A phenylalanine set among the leucines of one helix is the most distinctive residue at this site, which also includes two strand aspartates and a loop rich in charged side chains. The target is a polymerase nucleotidyl transferase domain-containing protein from Brevibacterium, possibly just one domain of it. All structures and binding outcomes here are computational predictions, not experimental measurements.

Target: MRSEAESEMLRLVRSHASELIDSLAELGGRDISVFGSVARGEDGPDSDVDLLVDLDESVGLFRLLEMRAVAEQILGRKVDVIPRRDLKAEVLEAALLDEYRL

Starting 71-residue minibinder: MSEEELDLDVDEVMELFFKKQDKLREKYGDDGDEIIEMIYSFLRSLKRRKKIIMPDELKKRLREILKIIND

Predicted complex (target, then binder):
Amino acid sequence: MRSEAESEMLRLVRSHASELIDSLAELGGRDISVFGSVARGEDGPDSDVDLLVDLDESVGLFRLLEMRAVAEQILGRKVDVIPRRDLKAEVLEAALLDEYRL
Amino acid sequence: MSEEELDLDVDEVMELFFKKQDKLREKYGDDGDEIIEMIYSFLRSLKRRKKIIMPDELKKRLREILKIIND
């Protein structure tokens, strides 16, 4: 069994990738990746979708909150949007090994 | 007193937000329930992830929320 092919959540995110990319770009978010349990195929039915993004410098709190809300609307699930610059360097390095880039 | 000198804690900001949420809800009108839930969900995310976030970036996010609470 191919573990990557068995994740329904990763497949859901892939099927909406263009919409996610376009909607978040309008809000100032770029270079979207799936991170965490979904990217590793370790998700369950109630798992959140964790997205890594790069933010334009002008993006403030409300834009970030809007990104979370729009992604949740698109995917129909809880989504966490995590700016790469917020992560500690060693955490980011580990995340980049397992991420699924959109 | 400079806000940059405060050692912000996620739990303290969550407590302030809880105390002010009714006033904030009224401020945002029909969108109030959604905005309050979005902020609370974000604070829970920060609390869950505080060990993996750069301290200066965590402070920045908490200061942004405090600005909303105090407006």

The binder's second helix lays Met38 and Phe42 against the target's leucine patch, while its Arg48 and Arg49 reach the strand aspartates. A loop and the third helix complete the interface. Below, residues belong to the binder unless labelled as the target's, and each mutant is compared with the incumbent, the best design so far.

## Mutant 1

Changing Arg48 to Asn, Lys60 to Thr and Arg61 to Leu is strongly disfavored by the calculation. Arg48 normally forms a salt bridge with target Asp80, and Arg61 with target Asp86. Losing both could matter, but the mutant has no reliable pose and the three changes cannot be separated.

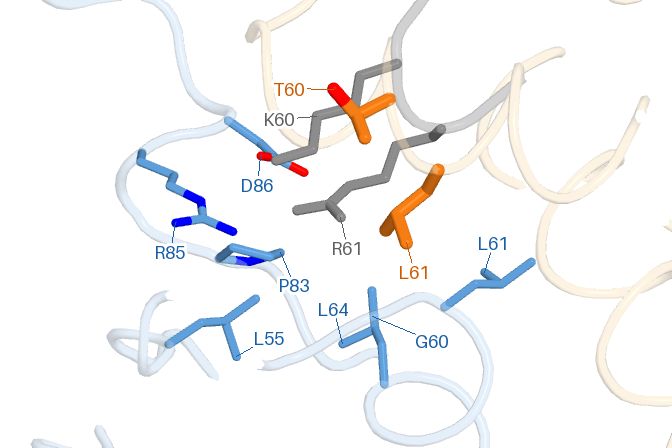
Arg61 to Leu and Lys60 to Thr, overlaid on the earlier pose near target Arg85 and Asp86, with old side chains gray, new ones orange and target residues blue. Only one of the repeated predictions is pictured each time, with dashes for its possible hydrogen bonds; the text follows the consensus of the predictions, so the two can differ.

## Mutant 2

With Arg49 to His and Ile53 to Glu, the modelled interaction gets much weaker, and placement becomes uncertain. Arg49 bridges target Asp50 and Asp80 and rests on target Ile82, a job that short, mostly neutral histidine would struggle to do. Glu53 would also bring negative charge toward target Asp86. Either could be responsible.

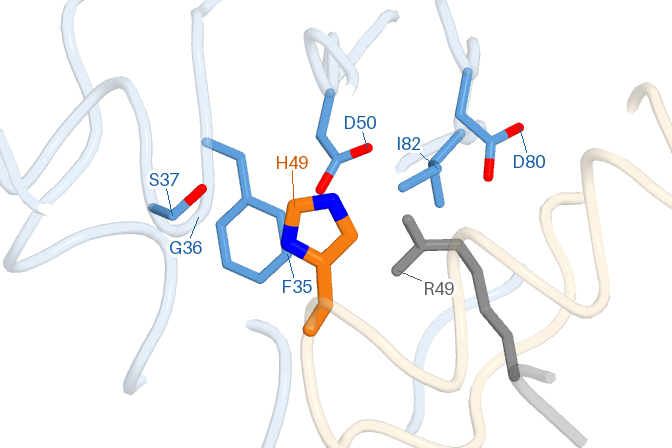
Arg49 to His, overlaid on the earlier pose near target Asp50, Asp80 and Ile82.

## Mutant 3

Ile53 to Lys, on its own, is heavily disfavored by the calculation. The isoleucine sits in the binder's loop against target Asp86, so lysine might seem a natural partner, yet no trustworthy pose emerges. The branched, nonpolar side chain may be needed to shape this loop.

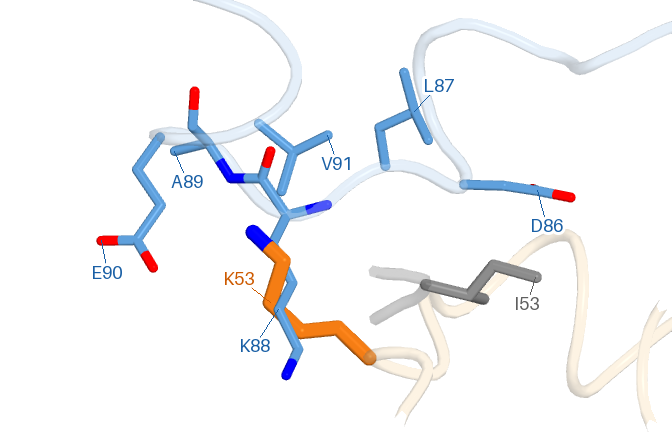
Ile53 to Lys, overlaid on the earlier pose beside target Asp86, Leu87 and Lys88.

## Mutant 4

Combine Phe42 to Leu, Glu57 to Leu and Arg61 to Tyr, and the modelled interaction weakens. Phe42 covers target Leu61, Leu64, Leu65 and Arg68, whereas leucine reaches only target Leu61 and Leu65. Leu57 still touches target Asp86, and Tyr61 replaces the salt bridge there with a hydrogen bond while contacting target Leu64. Reduced coverage at position 42 is a plausible, unproven cause.

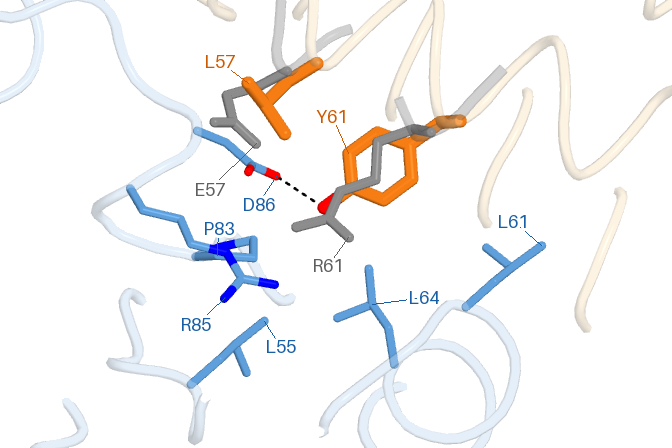
Arg61 to Tyr and Glu57 to Leu near target Leu64, Arg85 and Asp86.

## Mutant 5

Arg61 to Leu alone leaves the modelled interaction about the same, so the starting design stays. The salt bridge to target Asp86 goes, but so does the crowding of Arg61 and Lys60 against positive target Arg85, and Ile65 now meets target Leu61. These effects may cancel. Mutant 1's result therefore probably involves its other changes.

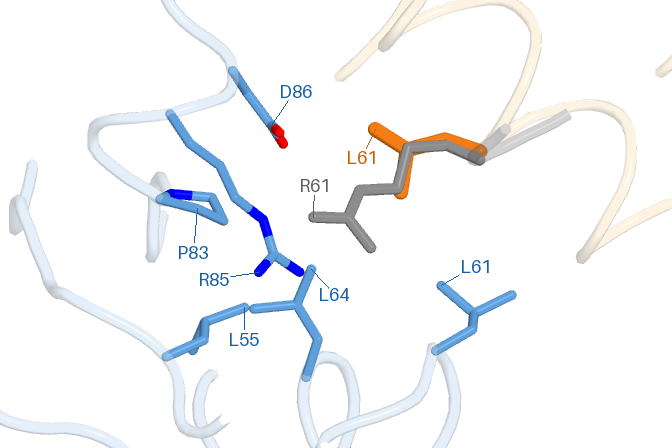
Arg61 to Leu near target Arg85 and Asp86.

## Mutant 6

The calculation favors Glu34 to Arg with Glu57 to Met, and this becomes the incumbent. Position 34, on the second helix, goes from no lasting contact to a salt bridge with target Glu66. Met57, on the third, keeps the contact with target Asp86 without setting one acid against another. Met38 also picks up target Ala69. Both changes suit the local charge, though their shares are unknown.

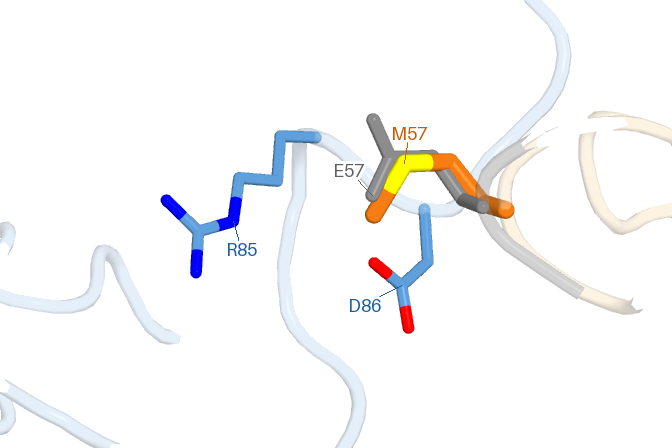
Glu57 to Met beside target Arg85 and Asp86.

## Mutant 7

Met54 to Gln plus Ile68 to Lys gives a weaker modelled interaction. Gln54 adds hydrogen bonds to the backbone of target Arg85 and Leu87. Lys68, however, keeps only target Phe62 and loses target Leu61, while Ser41 and Phe42 lose contacts with target Arg68. Putting charge on the nonpolar patch may cost more than the new bonds return.

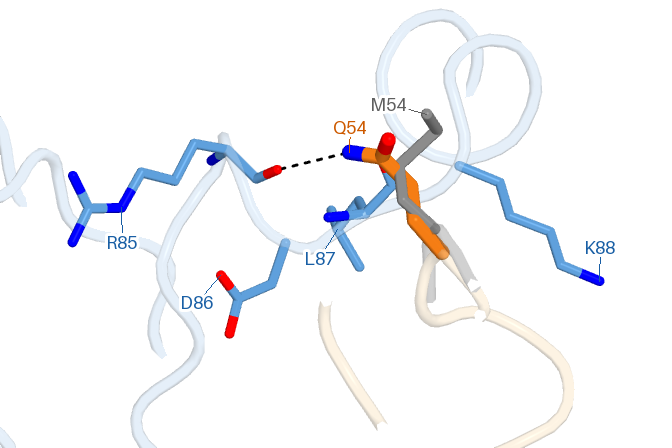
Met54 to Gln beside target Arg85, Asp86, Leu87 and Lys88.

## Mutant 8

Ser45 to Phe with Met57 to Asp is sharply disfavored by the calculation, which cannot place the binder with confidence. A bulky ring cannot reproduce Ser45's hydrogen bond to target Asp80 and may not fit. Asp57 would also return an acid to the vicinity of target Asp86.

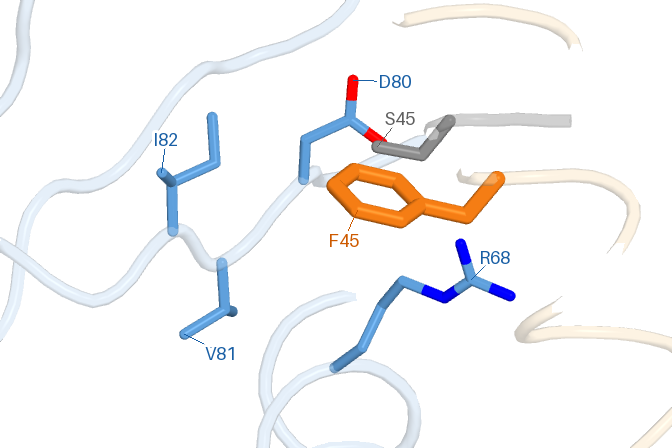
Ser45 to Phe near target Arg68, Asp80 and Ile82.

## Mutant 9

The modelled interaction gets far weaker with Met38 to Leu, Phe42 to His and Met57 to Arg. No dependable pose remains to inspect. Met38 and Phe42 both cover target Leu65 in the incumbent, and polar histidine seems a poor match for that surface. Arg57 might also be repelled by target Arg85.

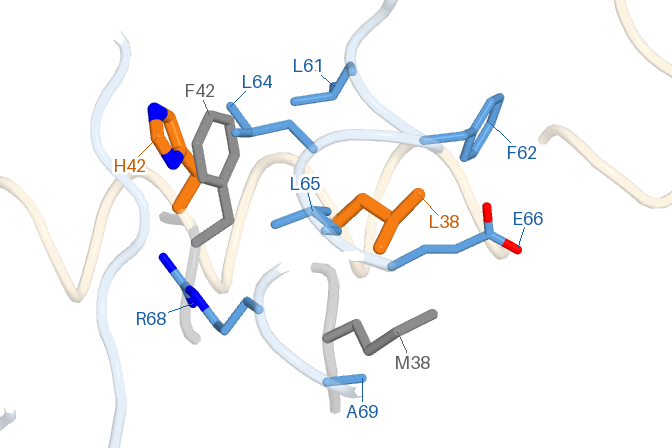
Phe42 to His and Met38 to Leu near target Leu61, Leu64 and Leu65.

## Mutant 10

Phe42 to Trp, Lys60 to Leu and Glu64 to Arg are together disfavored by the calculation. Despite its size, Trp42 retains only target Leu64 and Leu65, losing target Leu61 and Arg68. Arg64 merely grazes target Leu61, and Leu60 has no stable partner. Poorer coverage of target Leu61 may outweigh the removal of a positive charge near target Arg85.

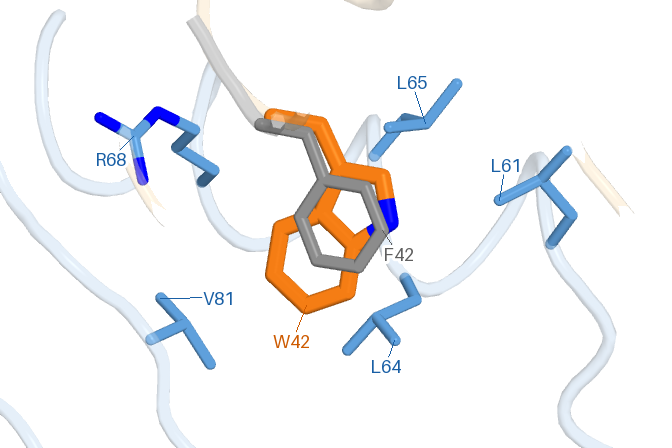
Phe42 to Trp near target Leu61, Leu64, Leu65 and Arg68.

## Mutant 11

Glu64 to Gln makes no real difference to the modelled interaction and is not kept. Both similarly sized side chains lie against target Leu61, suggesting the negative charge matters little. Elsewhere, Met57 gains target Arg85 and Met38 loses target Ala69.

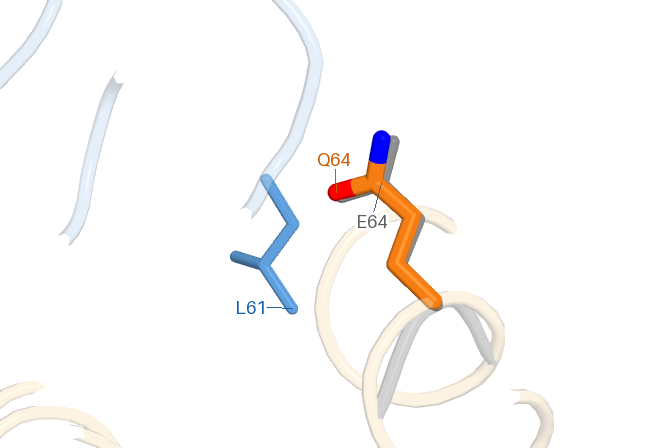
Glu64 to Gln beside target Leu61.

## Mutant 12

With Ile52 to Glu, the modelled interaction gets stronger, giving a new incumbent. At the end of the second helix, Glu52 keeps the backbone hydrogen bond to target Lys88 and the contact with target Val91, but loses target Leu87. The contacts do not explain the gain. Attraction to target Lys88 is conceivable, though no salt bridge appears.

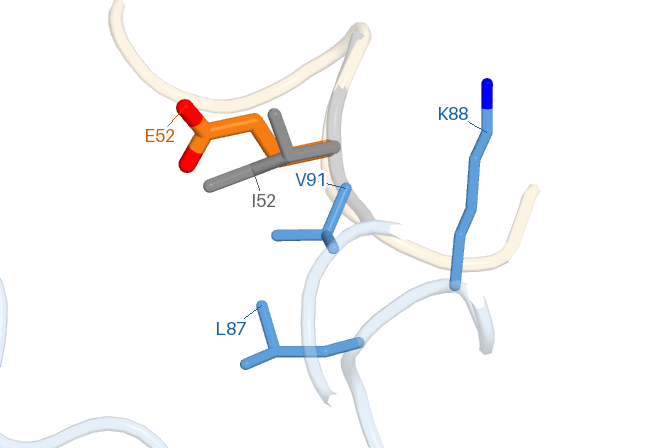
Ile52 to Glu near target Leu87, Lys88 and Val91.

## Mutant 13

Ser41 to Lys, Met54 to Ala and Glu64 to Trp are jointly favored by the calculation, and all three carry forward. Lys41 trades a side-chain hydrogen bond to target Arg68 for packing against it, and forms a salt bridge with target Glu72. Trp64 spreads over target Gly60, Leu61 and Leu64, where glutamate met only target Leu61. Ala54 gives up target Leu87 and Lys88 but preserves the backbone bond to target Asp86.

Tyr28 also reaches target Phe62, while Phe42 loses target Arg68. The added charge pair and broader nonpolar cover are likely contributors, but neither is tested alone.

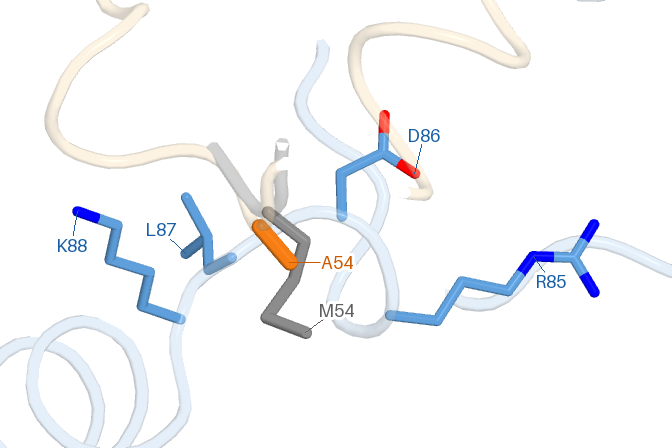
Met54 to Ala beside target Asp86, Leu87 and Lys88.

## Mutant 14

Ile35 to Val with Arg61 to Val makes the modelled interaction much weaker. Position 35 only brushes target Phe62 either way. Val61 loses the salt bridge to target Asp86, and packing slips between Lys41 and target Arg68 and between Trp64 and target Leu64. Since leucine at 61 is tolerated in mutant 5, the lost bridge is a doubtful explanation by itself. Valine's poor helix propensity may contribute at either position.

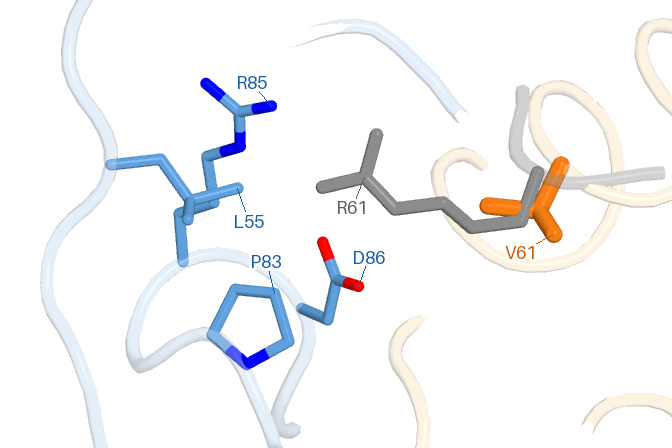
Arg61 to Val near target Pro83, Arg85 and Asp86.

## Mutant 15

After Arg34 to Lys and Pro55 to Ala, the modelled interaction is essentially unchanged, and the incumbent stands. Lys34 loses the salt bridge with target Glu66, and Ala55 loses a faint contact with target Lys88. That bridge seems dispensable, so mutant 6 may owe more to removing acids than to forming it.

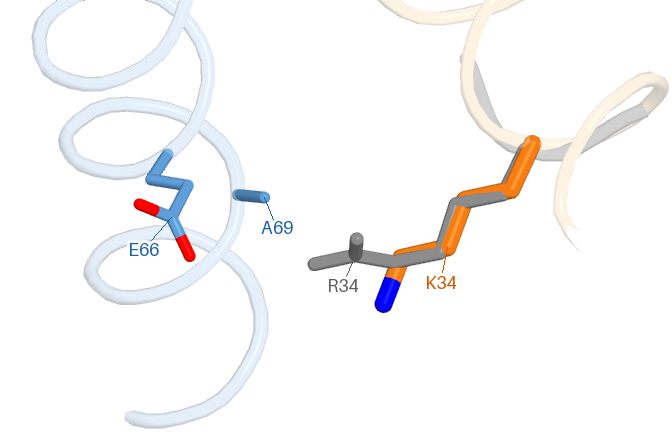
Arg34 to Lys near target Glu66 and Ala69.

## Mutant 16

Asp7 to Gln is neither favored nor disfavored by the calculation, and is dropped. This first-helix position makes no persistent target contact with either side chain.

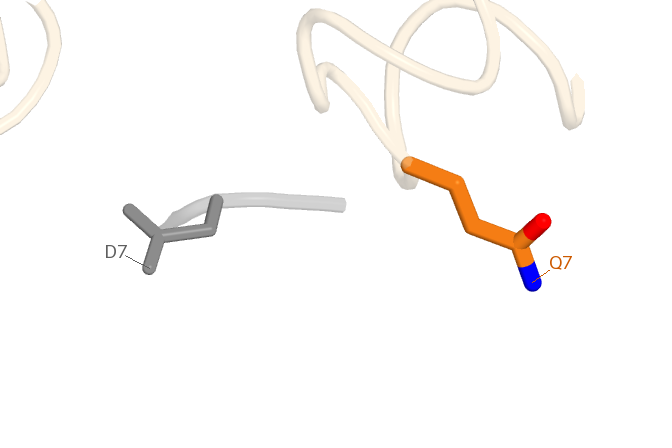
Asp7 to Gln, with the old binder overlaid on the new pose and no target residue close enough to draw.

## What the predictions favor

The best design is mutant 13, carrying Glu34 to Arg, Ser41 to Lys, Ile52 to Glu, Met54 to Ala, Glu57 to Met and Glu64 to Trp. Its modelled interaction is far stronger than the starting design's, and its interface is confidently predicted.

Final sequence: MSEEELDLDVDEVMELFFKKQDKLREKYGDDGDRIIEMIYKFLRSLKRRKKEIAPDMLKKRLRWILKIIND

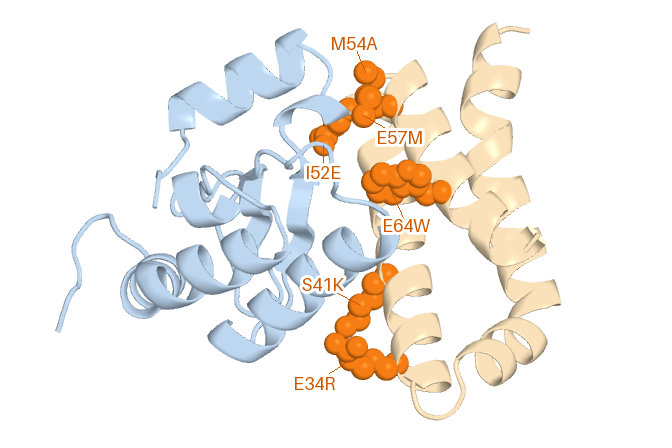
The final complex, with the target pale blue, the binder pale orange and side chains that differ from the start as orange spheres.

The predictions favor nonpolar cover over target Leu61, Phe62, Leu64 and Leu65, supplied by Tyr28, Met38, Phe42, Trp64, Ile65 and Ile68. They favor arginines at 48 and 49 and a small hydrogen-bonding residue at 45 facing the aspartates around target Asp80, with positive residues at 34 and 41 near target Glu66 and Glu72. Along the target's loop, the preferred design keeps backbone hydrogen bonds from positions 52 and 54, with glutamate at 52, isoleucine at 53 and an uncharged side chain at 57.

The clearest thing to avoid is lysine at 53. Replacing Phe42, Ser45, Arg48 or Arg49, putting charge at 57 or 68, and pairing valines at 35 and 61 also fare poorly in the calculation, though that evidence comes from combined changes.